# A minibinder for a Methylosinus RelE/ParE family toxin

Target sequence: MRKLVYRLAANRDLKDIADFIGETSGDLDAGLAVADRFRAQCAKLAASPILLGRPREELSPGLRGYLFRDYIIFFRCTDERLEIVNILHSRRDLAATLDSSDGSP

Starting binder sequence: SNFFSGFSLSTLQAYIDNLKGIIDAIENGEDEDEGLDESDYQEAKSMHREAVRAYKKREAEEAAEEGESQ

Co-folded model of the target and the binder:
């Protein structure tokens, strides 16, 4: 099975999701439980023998997105590794968040 | 309380392992795909340190609780 890894940005996203849910619900444990659900879904993506999600090449080369609980789990995948790039709410301006490369032709 | 203080030992271990891998990749020059800079490196180290602190605190709390009952 593929090794699951998270980018630093994805770790930030999980914390932001937990903080947001905890603050808006008034229940920190609810926010932490949601973060655990996202981690569980990422583990399922990594364990799947089928390449899940949709290609999102327009956002970044090799990127795929999987919709889960109104968020998109963005990842890249090889036969040996699945790397979580970001976990972002589906209604956000994704181009501004994901497009941080310089070096344009 | 902070983000890490509410997690179980197993969840904290997962965060610690992932953050350690990020730190090691930066230190070994293997982080080319993400393009992390010095401030990202310091943030990864800070997060790792906080996760380890939370783990040790939770571990000590569970050891104390176990000593009270059979």
């Amino acid at each position: 099975m593929r090794k699951l890894v998270y980018r630093l940005a994805a770790n930030r996203d999980l914390k932001d999701i937990a903080d947001f849910i905890g603050e808006t619900s008034g229940d920190l444990d609810a926010g932490l439980a949601v973060a655990d659900r996202f981690r569980a879904q990422c583990a399922k993506l990594a364990a799947s023998p089928i390449l899940l999600g949709r290609p999102r090449e327009e956002l970044s080369p090799g990127l795929r997105g999987y919709l889960f609980r109104d968020y998109i789990i963005f990842f890249r995948c090889t036969d040996e590794r699945l790397e979580i790039v970001n976990i972002l709410h589906s209604r956000r301006d994704l181009a501004a968040t994901l497009d941080s490369s310089d070096g344009s032709p | 309380s902070n983000f890490f203080s509410g997690f179980s030992l197993s969840t904290l271990q997962a965060y610690i392992d992932n953050l350690k891998g990020i730190i090691d990749a930066i230190e070994n020059g293997e982080d080319e795909d993400e393009g992390l800079d010095e401030s990202d490196y310091q943030e990864a180290k800070s997060m790792h340190r906080e996760a380890v602190r939370a783990y040790k605190k939770r571990e000590a709390e569970e050891a104390a609780e176990e000593g009270e009952s059979q």

The target is a RelE/ParE family toxin from a type II toxin-antitoxin system of Methylosinus. Its site runs from strand residues V5 and Y6, through loop residue R7, onto a helical surface. There the hydrophobic L8, A9, L14, A18, L32 and A35 lie among the polar or charged N11, R12, K15, D36 and R39.

The 70-residue binder meets this site with an N-terminal loop, two helices and the loop that joins them. All structures and effects here come from a structure prediction model and its scoring of the interface, and none is confirmed by experiment.

## 1. Positions 22 and 36

Replacing I with A at position 22 and L with I at position 36 makes predicted affinity fall sharply from that of the starting design. Binder I22, in the first helix, rests against target L8, which binder L36 grazes from the connecting loop. The new design has no reliable placement on the target. Alanine probably leaves L8 less well covered, although the two replacements cannot be judged separately. The starting design remains the running best.

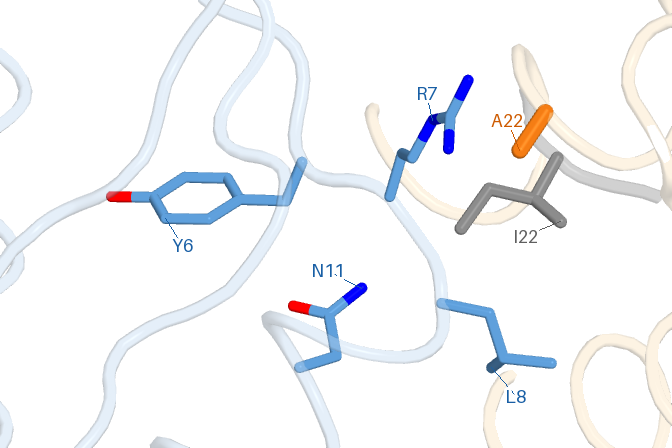
I to A at position 22 beside target Y6, R7, L8 and N11, with the old side chain gray, the new one orange and target residues blue. In every panel, a dashed line is a polar contact in that particular model; a bond that most other predictions lack is treated as absent in the text.

## 2. Positions 14 and 64

A to G at position 14, with A to E at position 64, is predicted to improve binding. Binder position 14, in the first helix, only brushes target R39 with either residue, and position 64, in the second helix, has no consistent contact before or after. The contacts do not explain the gain. Both replacements enter the running best.

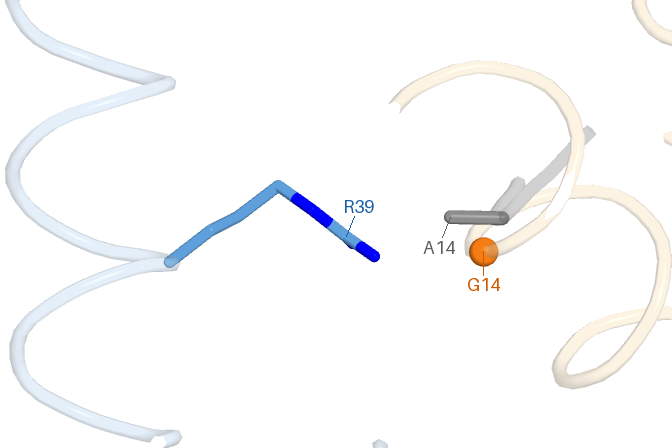
A to G at position 14, next to target R39.

## 3. Positions 33 and 34

The pairing of D to W at position 33 and E to W at position 34 is computed to be strongly unfavorable. In the connecting loop, binder D33 makes only glancing contact with target R7. Binder E34 lies along that arginine and hydrogen bonds to the backbone of target L8 and A9. With the tryptophans, no dependable binding mode emerges. An indole cannot accept hydrogen bonds as a carboxylate does, and the added bulk may also interfere.

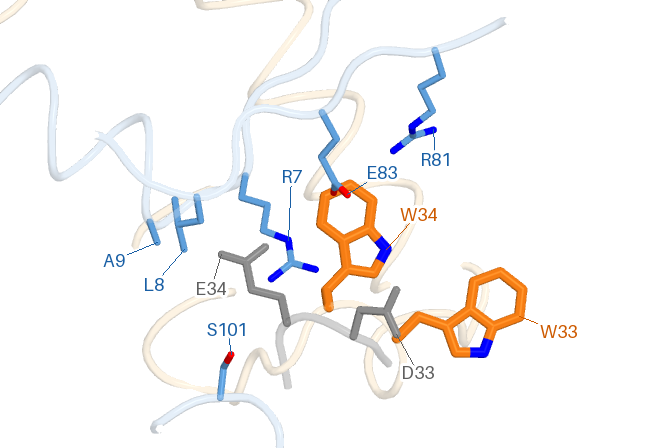
D to W at position 33 and E to W at position 34, overlaid on the earlier pose near target R7, L8 and A9.

## 4. Positions 34 and 36

With E to Q at position 34 and L to G at position 36, the design is far inferior by the score. In the running best, binder E34 bonds to the backbone of target L8 and A9, while binder L36 sits against L8. The new design's position is uncertain. Glutamine removes a charge suited to backbone NH groups, and glycine removes a hydrophobic side chain, so either could be responsible.

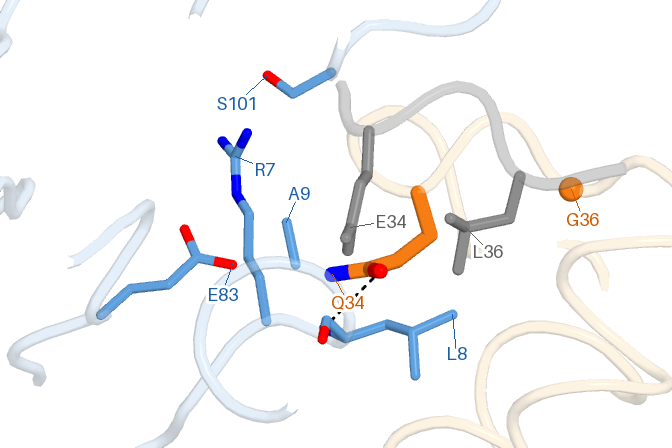
E to Q at position 34 and L to G at position 36, near target R7, L8 and A9.

## 5. Positions 3 and 32

On changing F to Y at position 3 and E to D at position 32, predicted affinity rises. Binder F3, in the N-terminal loop, lies against target L14, K15, A18 and L32, and tyrosine keeps all of these but L14. Binder position 32 has no lasting contact in either form, while binder E34 gains packing against target L8. A ring with a polar tip may suit a hydrophobic patch bordered by lysine, but this design alone cannot assign the credit. Both replacements are carried forward.

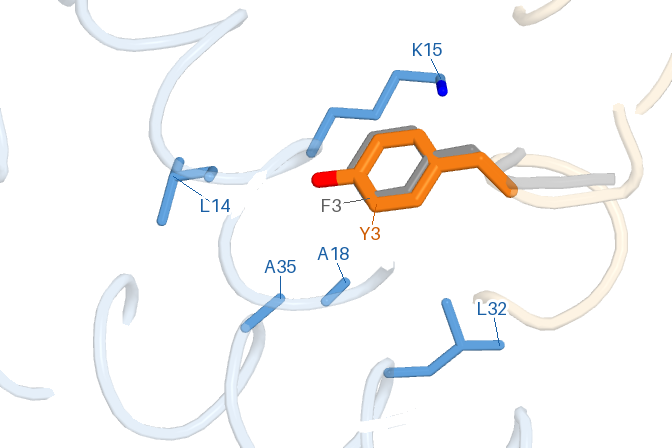
F to Y at position 3, among target L14, K15, A18, L32 and A35.

## 6. Position 40

D to P at position 40 is predicted to impair binding severely. From the second helix, binder D40 touches target L8 and forms a salt bridge with target R12. The proline design cannot be placed with confidence. Loss of the salt bridge is a plausible cause, and proline may also distort the helix.

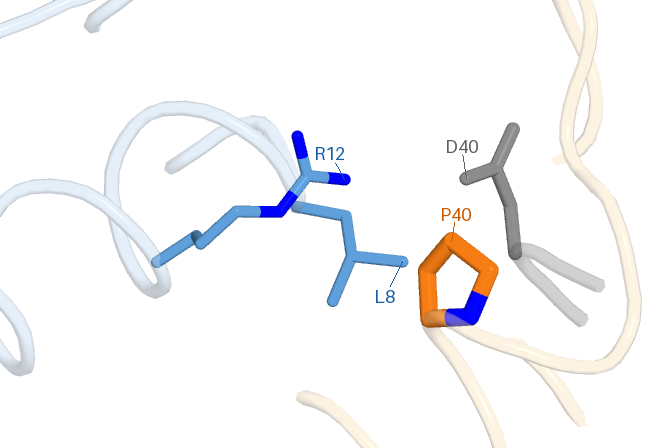
D to P at position 40, facing target L8 and R12.

## 7. Positions 1 and 34

S to P at position 1 and E to M at position 34 together bring a steep fall in predicted affinity. Binder S1 only skims target K15, whereas E34 packs against target R7 and L8 and bonds to the backbone of L8 and A9. The altered binder finds no well-defined seat. Methionine offers length without a carboxylate, making it the likelier cause, though the proline may contribute.

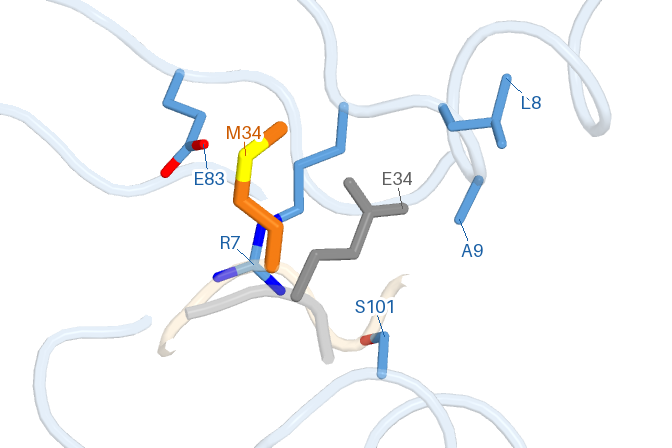
E to M at position 34, overlaid on the earlier pose beside target R7, L8 and A9.

## 8. Positions 11 and 34

Combining T to V at position 11 with E to Q at position 34 is computed to be highly unfavorable. Binder T11, in the first helix, hydrogen bonds to target D36, and valine has a similar shape but no hydroxyl. Glutamine neutralizes the binder group that meets the backbone of target L8 and A9. No trustworthy complex results. Its presence in design 4 as well casts suspicion on the glutamine, but neither design isolates it.

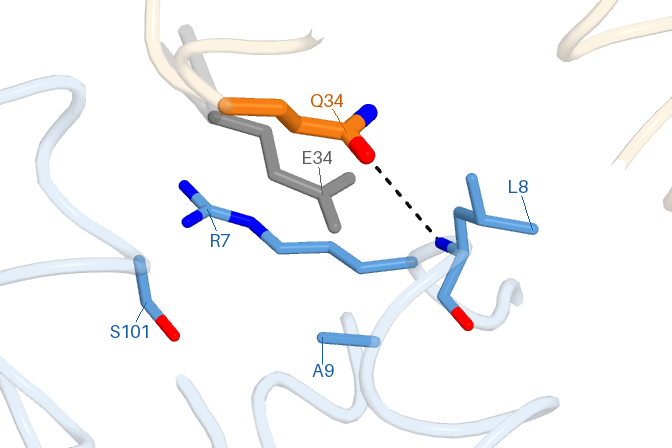
E to Q at position 34, with target R7, L8, A9 and S101.

## 9. Position 3

Y to F at position 3 gives a design inferior to the running best by the score. Phenylalanine regains target L14 and retains K15, A18 and L32, so touching more residues does not ensure a better prediction. This single reversal shows a preference for tyrosine, which stays in the running best. Its hydroxyl may suit a partly exposed location, though no hydrogen bond to the target is evident.

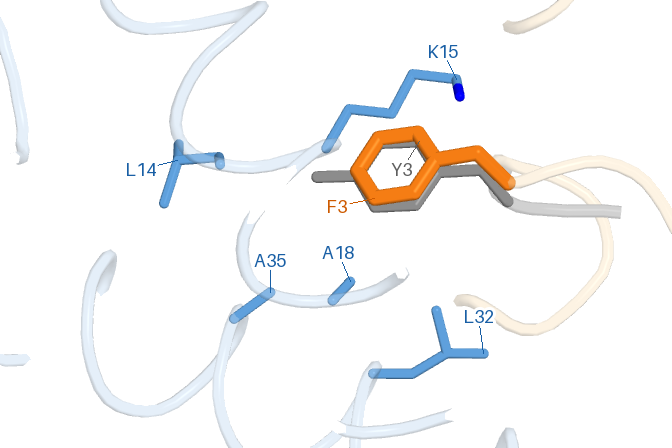
Y to F at position 3, against target L14, K15, A18, L32 and A35.

## 10. Positions 3 and 64

When Y to F at position 3 is joined by E to A at position 64, predicted affinity falls. The phenylalanine again adds target L14 to the ring's neighbors, and binder position 64 still makes no persistent contact. Losing the tyrosine could account for the decline, leaving the role of binder E64 unresolved.

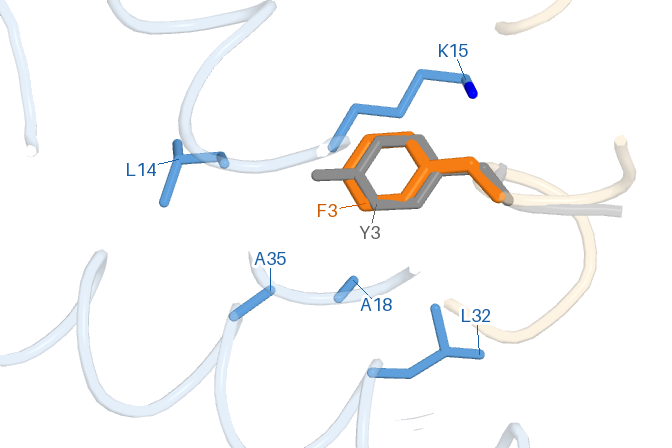
Y to F at position 3, with target L14, K15, A18, L32 and A35 around it.

## 11. Position 40

D to E at position 40 is predicted to impair binding greatly. Glutamate preserves the charge that binder D40 presents to target R12, yet the model no longer settles on a bound arrangement. Charge alone is therefore insufficient. The shorter aspartate probably has the reach to pair with R12 while fitting beside target L8.

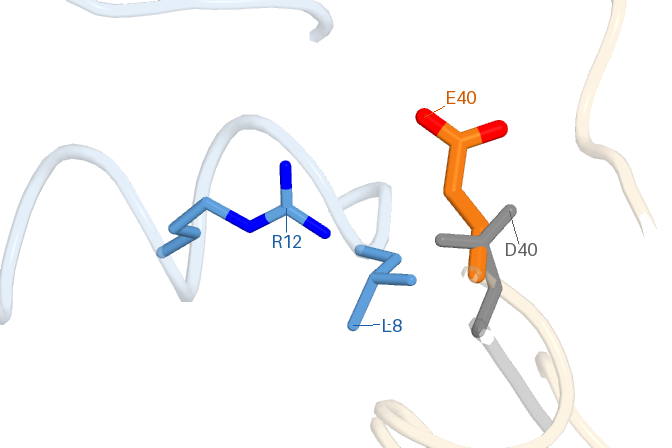
D to E at position 40, beside target L8 and R12.

## 12. Positions 1 and 34

A design with S to G at position 1 and E to D at position 34 is markedly inferior by the score. Binder S1 has little contact with target K15 to lose, while E34 reaches the backbone of target L8 and A9. After the replacements, the binding geometry is unreliable. Aspartate keeps the charge but may fall short of that backbone, although an effect of the glycine cannot be excluded.

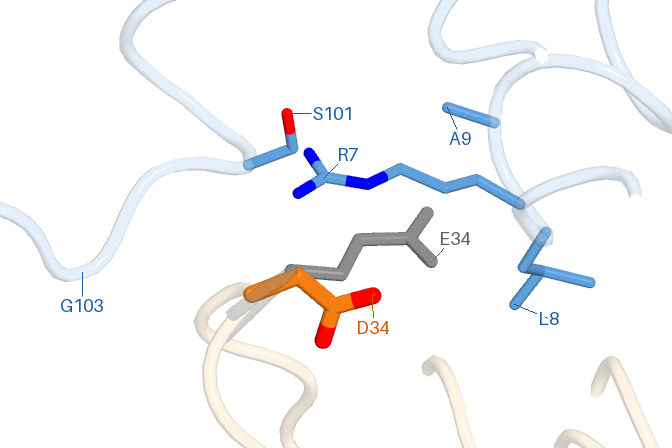
E to D at position 34, superimposed on the earlier pose near target R7, L8 and A9.

## 13. Position 44

With A to L at position 44, predicted affinity falls a long way. Binder A44 sets its methyl group against target L8, which is also flanked by binder I22, L36 and D40. The leucine design has no convincing placement. A larger hydrophobic side chain probably overcrowds this already occupied space.

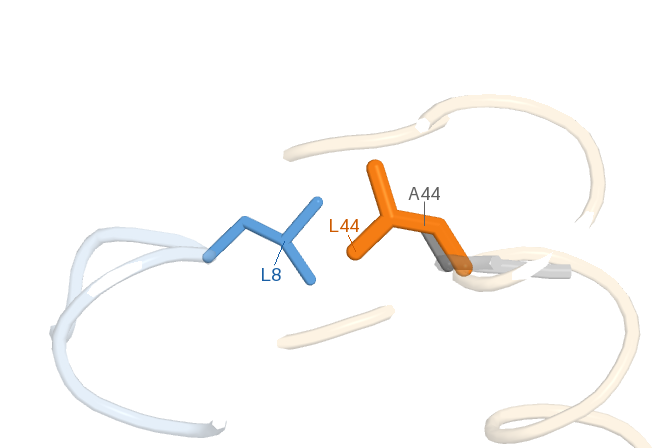
A to L at position 44, superimposed on the earlier pose next to target L8.

## 14. Position 15

Y to W at position 15 is computed to be very unfavorable. Binder Y15, in the first helix, lies against target N11 and R39. Tryptophan keeps both and also reaches target L14, so lost contacts do not explain the result. The larger ring may fit less comfortably, or the tyrosine hydroxyl may matter.

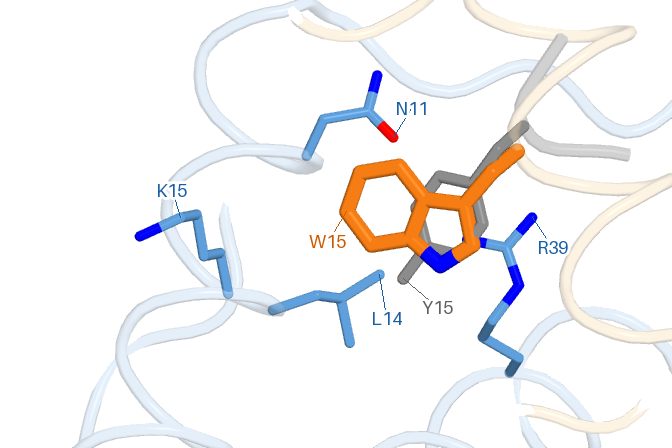
Y to W at position 15, among target N11, L14, K15 and R39.

## 15. Positions 3 and 40

Y to F at position 3, together with D to K at position 40, is predicted to impair binding substantially. In the running best, binder Y3 covers target K15, A18 and L32, and binder D40 pairs with target R12. The new design lacks a secure orientation. Phenylalanine alone has a milder effect in design 9, which points to the lysine and its likely repulsion by R12.

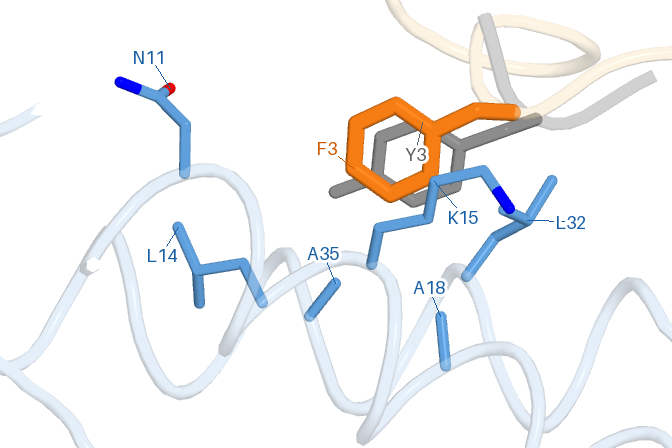
Y to F at position 3, overlaid on the earlier pose near target L14, K15, A18 and L32.

## 16. Positions 7 and 18

After F to K at position 7 and N to L at position 18, predicted affinity falls heavily. Binder F7, in the N-terminal loop, rests on target L32, A35 and D36. Binder N18, in the first helix, lies against target Y6 and hydrogen bonds to its backbone. The altered binder sits differently, with K7 making no regular contact and L18 meeting target A47 and S48. Losing the aromatic packing, the hydrogen bond or both may release it from its original position.

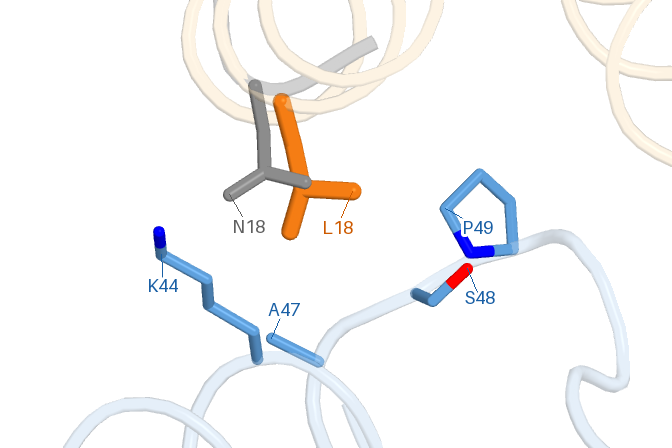
N to L at position 18, with the old binder overlaid on the new pose beside target K44, A47, S48 and P49.

## 17. Position 47

M to W at position 47 yields a design that is superior by the score. Binder M47, in the second helix, touches only target N11, whereas tryptophan spreads across N11, R12 and K15. Its broad ring suits the long side chains of arginine and lysine, possibly with cation–π attraction. This apparently outweighs the loss of packing between binder E43 and target R12, whose salt bridge remains, and between binder A44 and target L8. The replacement is kept.

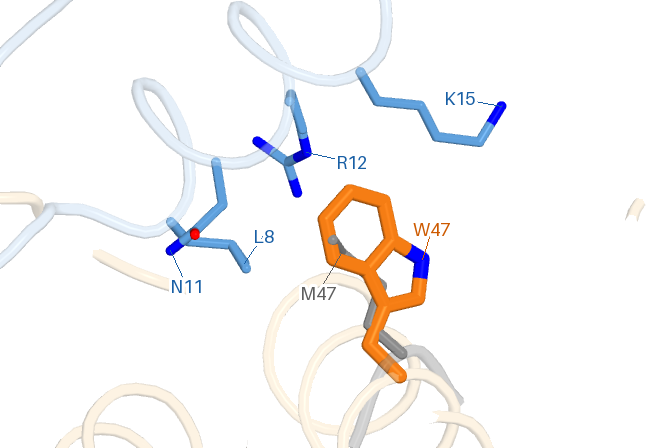
M to W at position 47, with target L8, N11, R12 and K15.

## What the target wants from a binder

Design 17 is the best overall, and its predicted affinity is far above that of the start. It carries F to Y at position 3, A to G at position 14, E to D at position 32, M to W at position 47 and A to E at position 64. Its interface is modelled with confidence.

Final binder sequence: SNYFSGFSLSTLQGYIDNLKGIIDAIENGEDDDEGLDESDYQEAKSWHREAVRAYKKREAEEAEEEGESQ

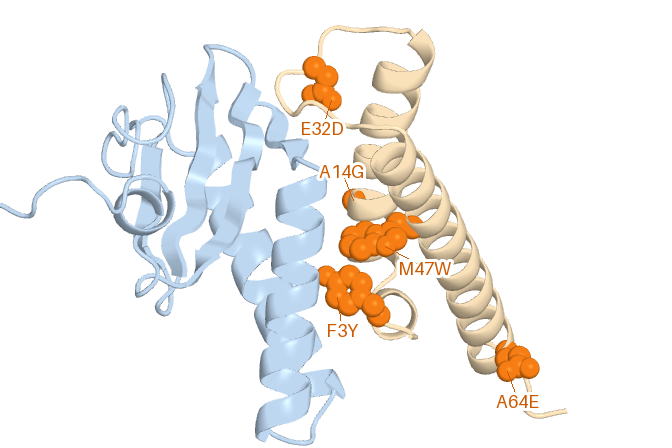
The whole final complex, with the target pale blue, the binder pale orange and the side chains that differ from the start as orange spheres.

The predictions favor aromatic side chains along the target's helical surface. On the binder, these are tyrosine at position 3 against target K15, A18 and L32, phenylalanine at 7 against L32, A35 and D36, tyrosine at 15 against R39, and tryptophan at 47 across N11, R12 and K15. Around target L8, they favor binder I22 and L36, with a small residue at position 44.

They also favor precisely placed polar groups. Binder E34 meets the backbone of target L8 and A9, and binder D40 pairs with target R12 alongside binder E43. Binder T11 bonds to target D36, and binder N18 to the backbone of target Y6. Support for binder positions 7, 11, 18, 22, 34 and 36 comes only from paired replacements, and position 43 is untested.

The predictions argue against changing the length or charge of the acids at binder positions 34 and 40, thinning the cover over target L8, and adding bulk at binder positions 15 or 44. A larger side chain is computed to be favorable at position 47, where there appears to be open target surface for it to cover.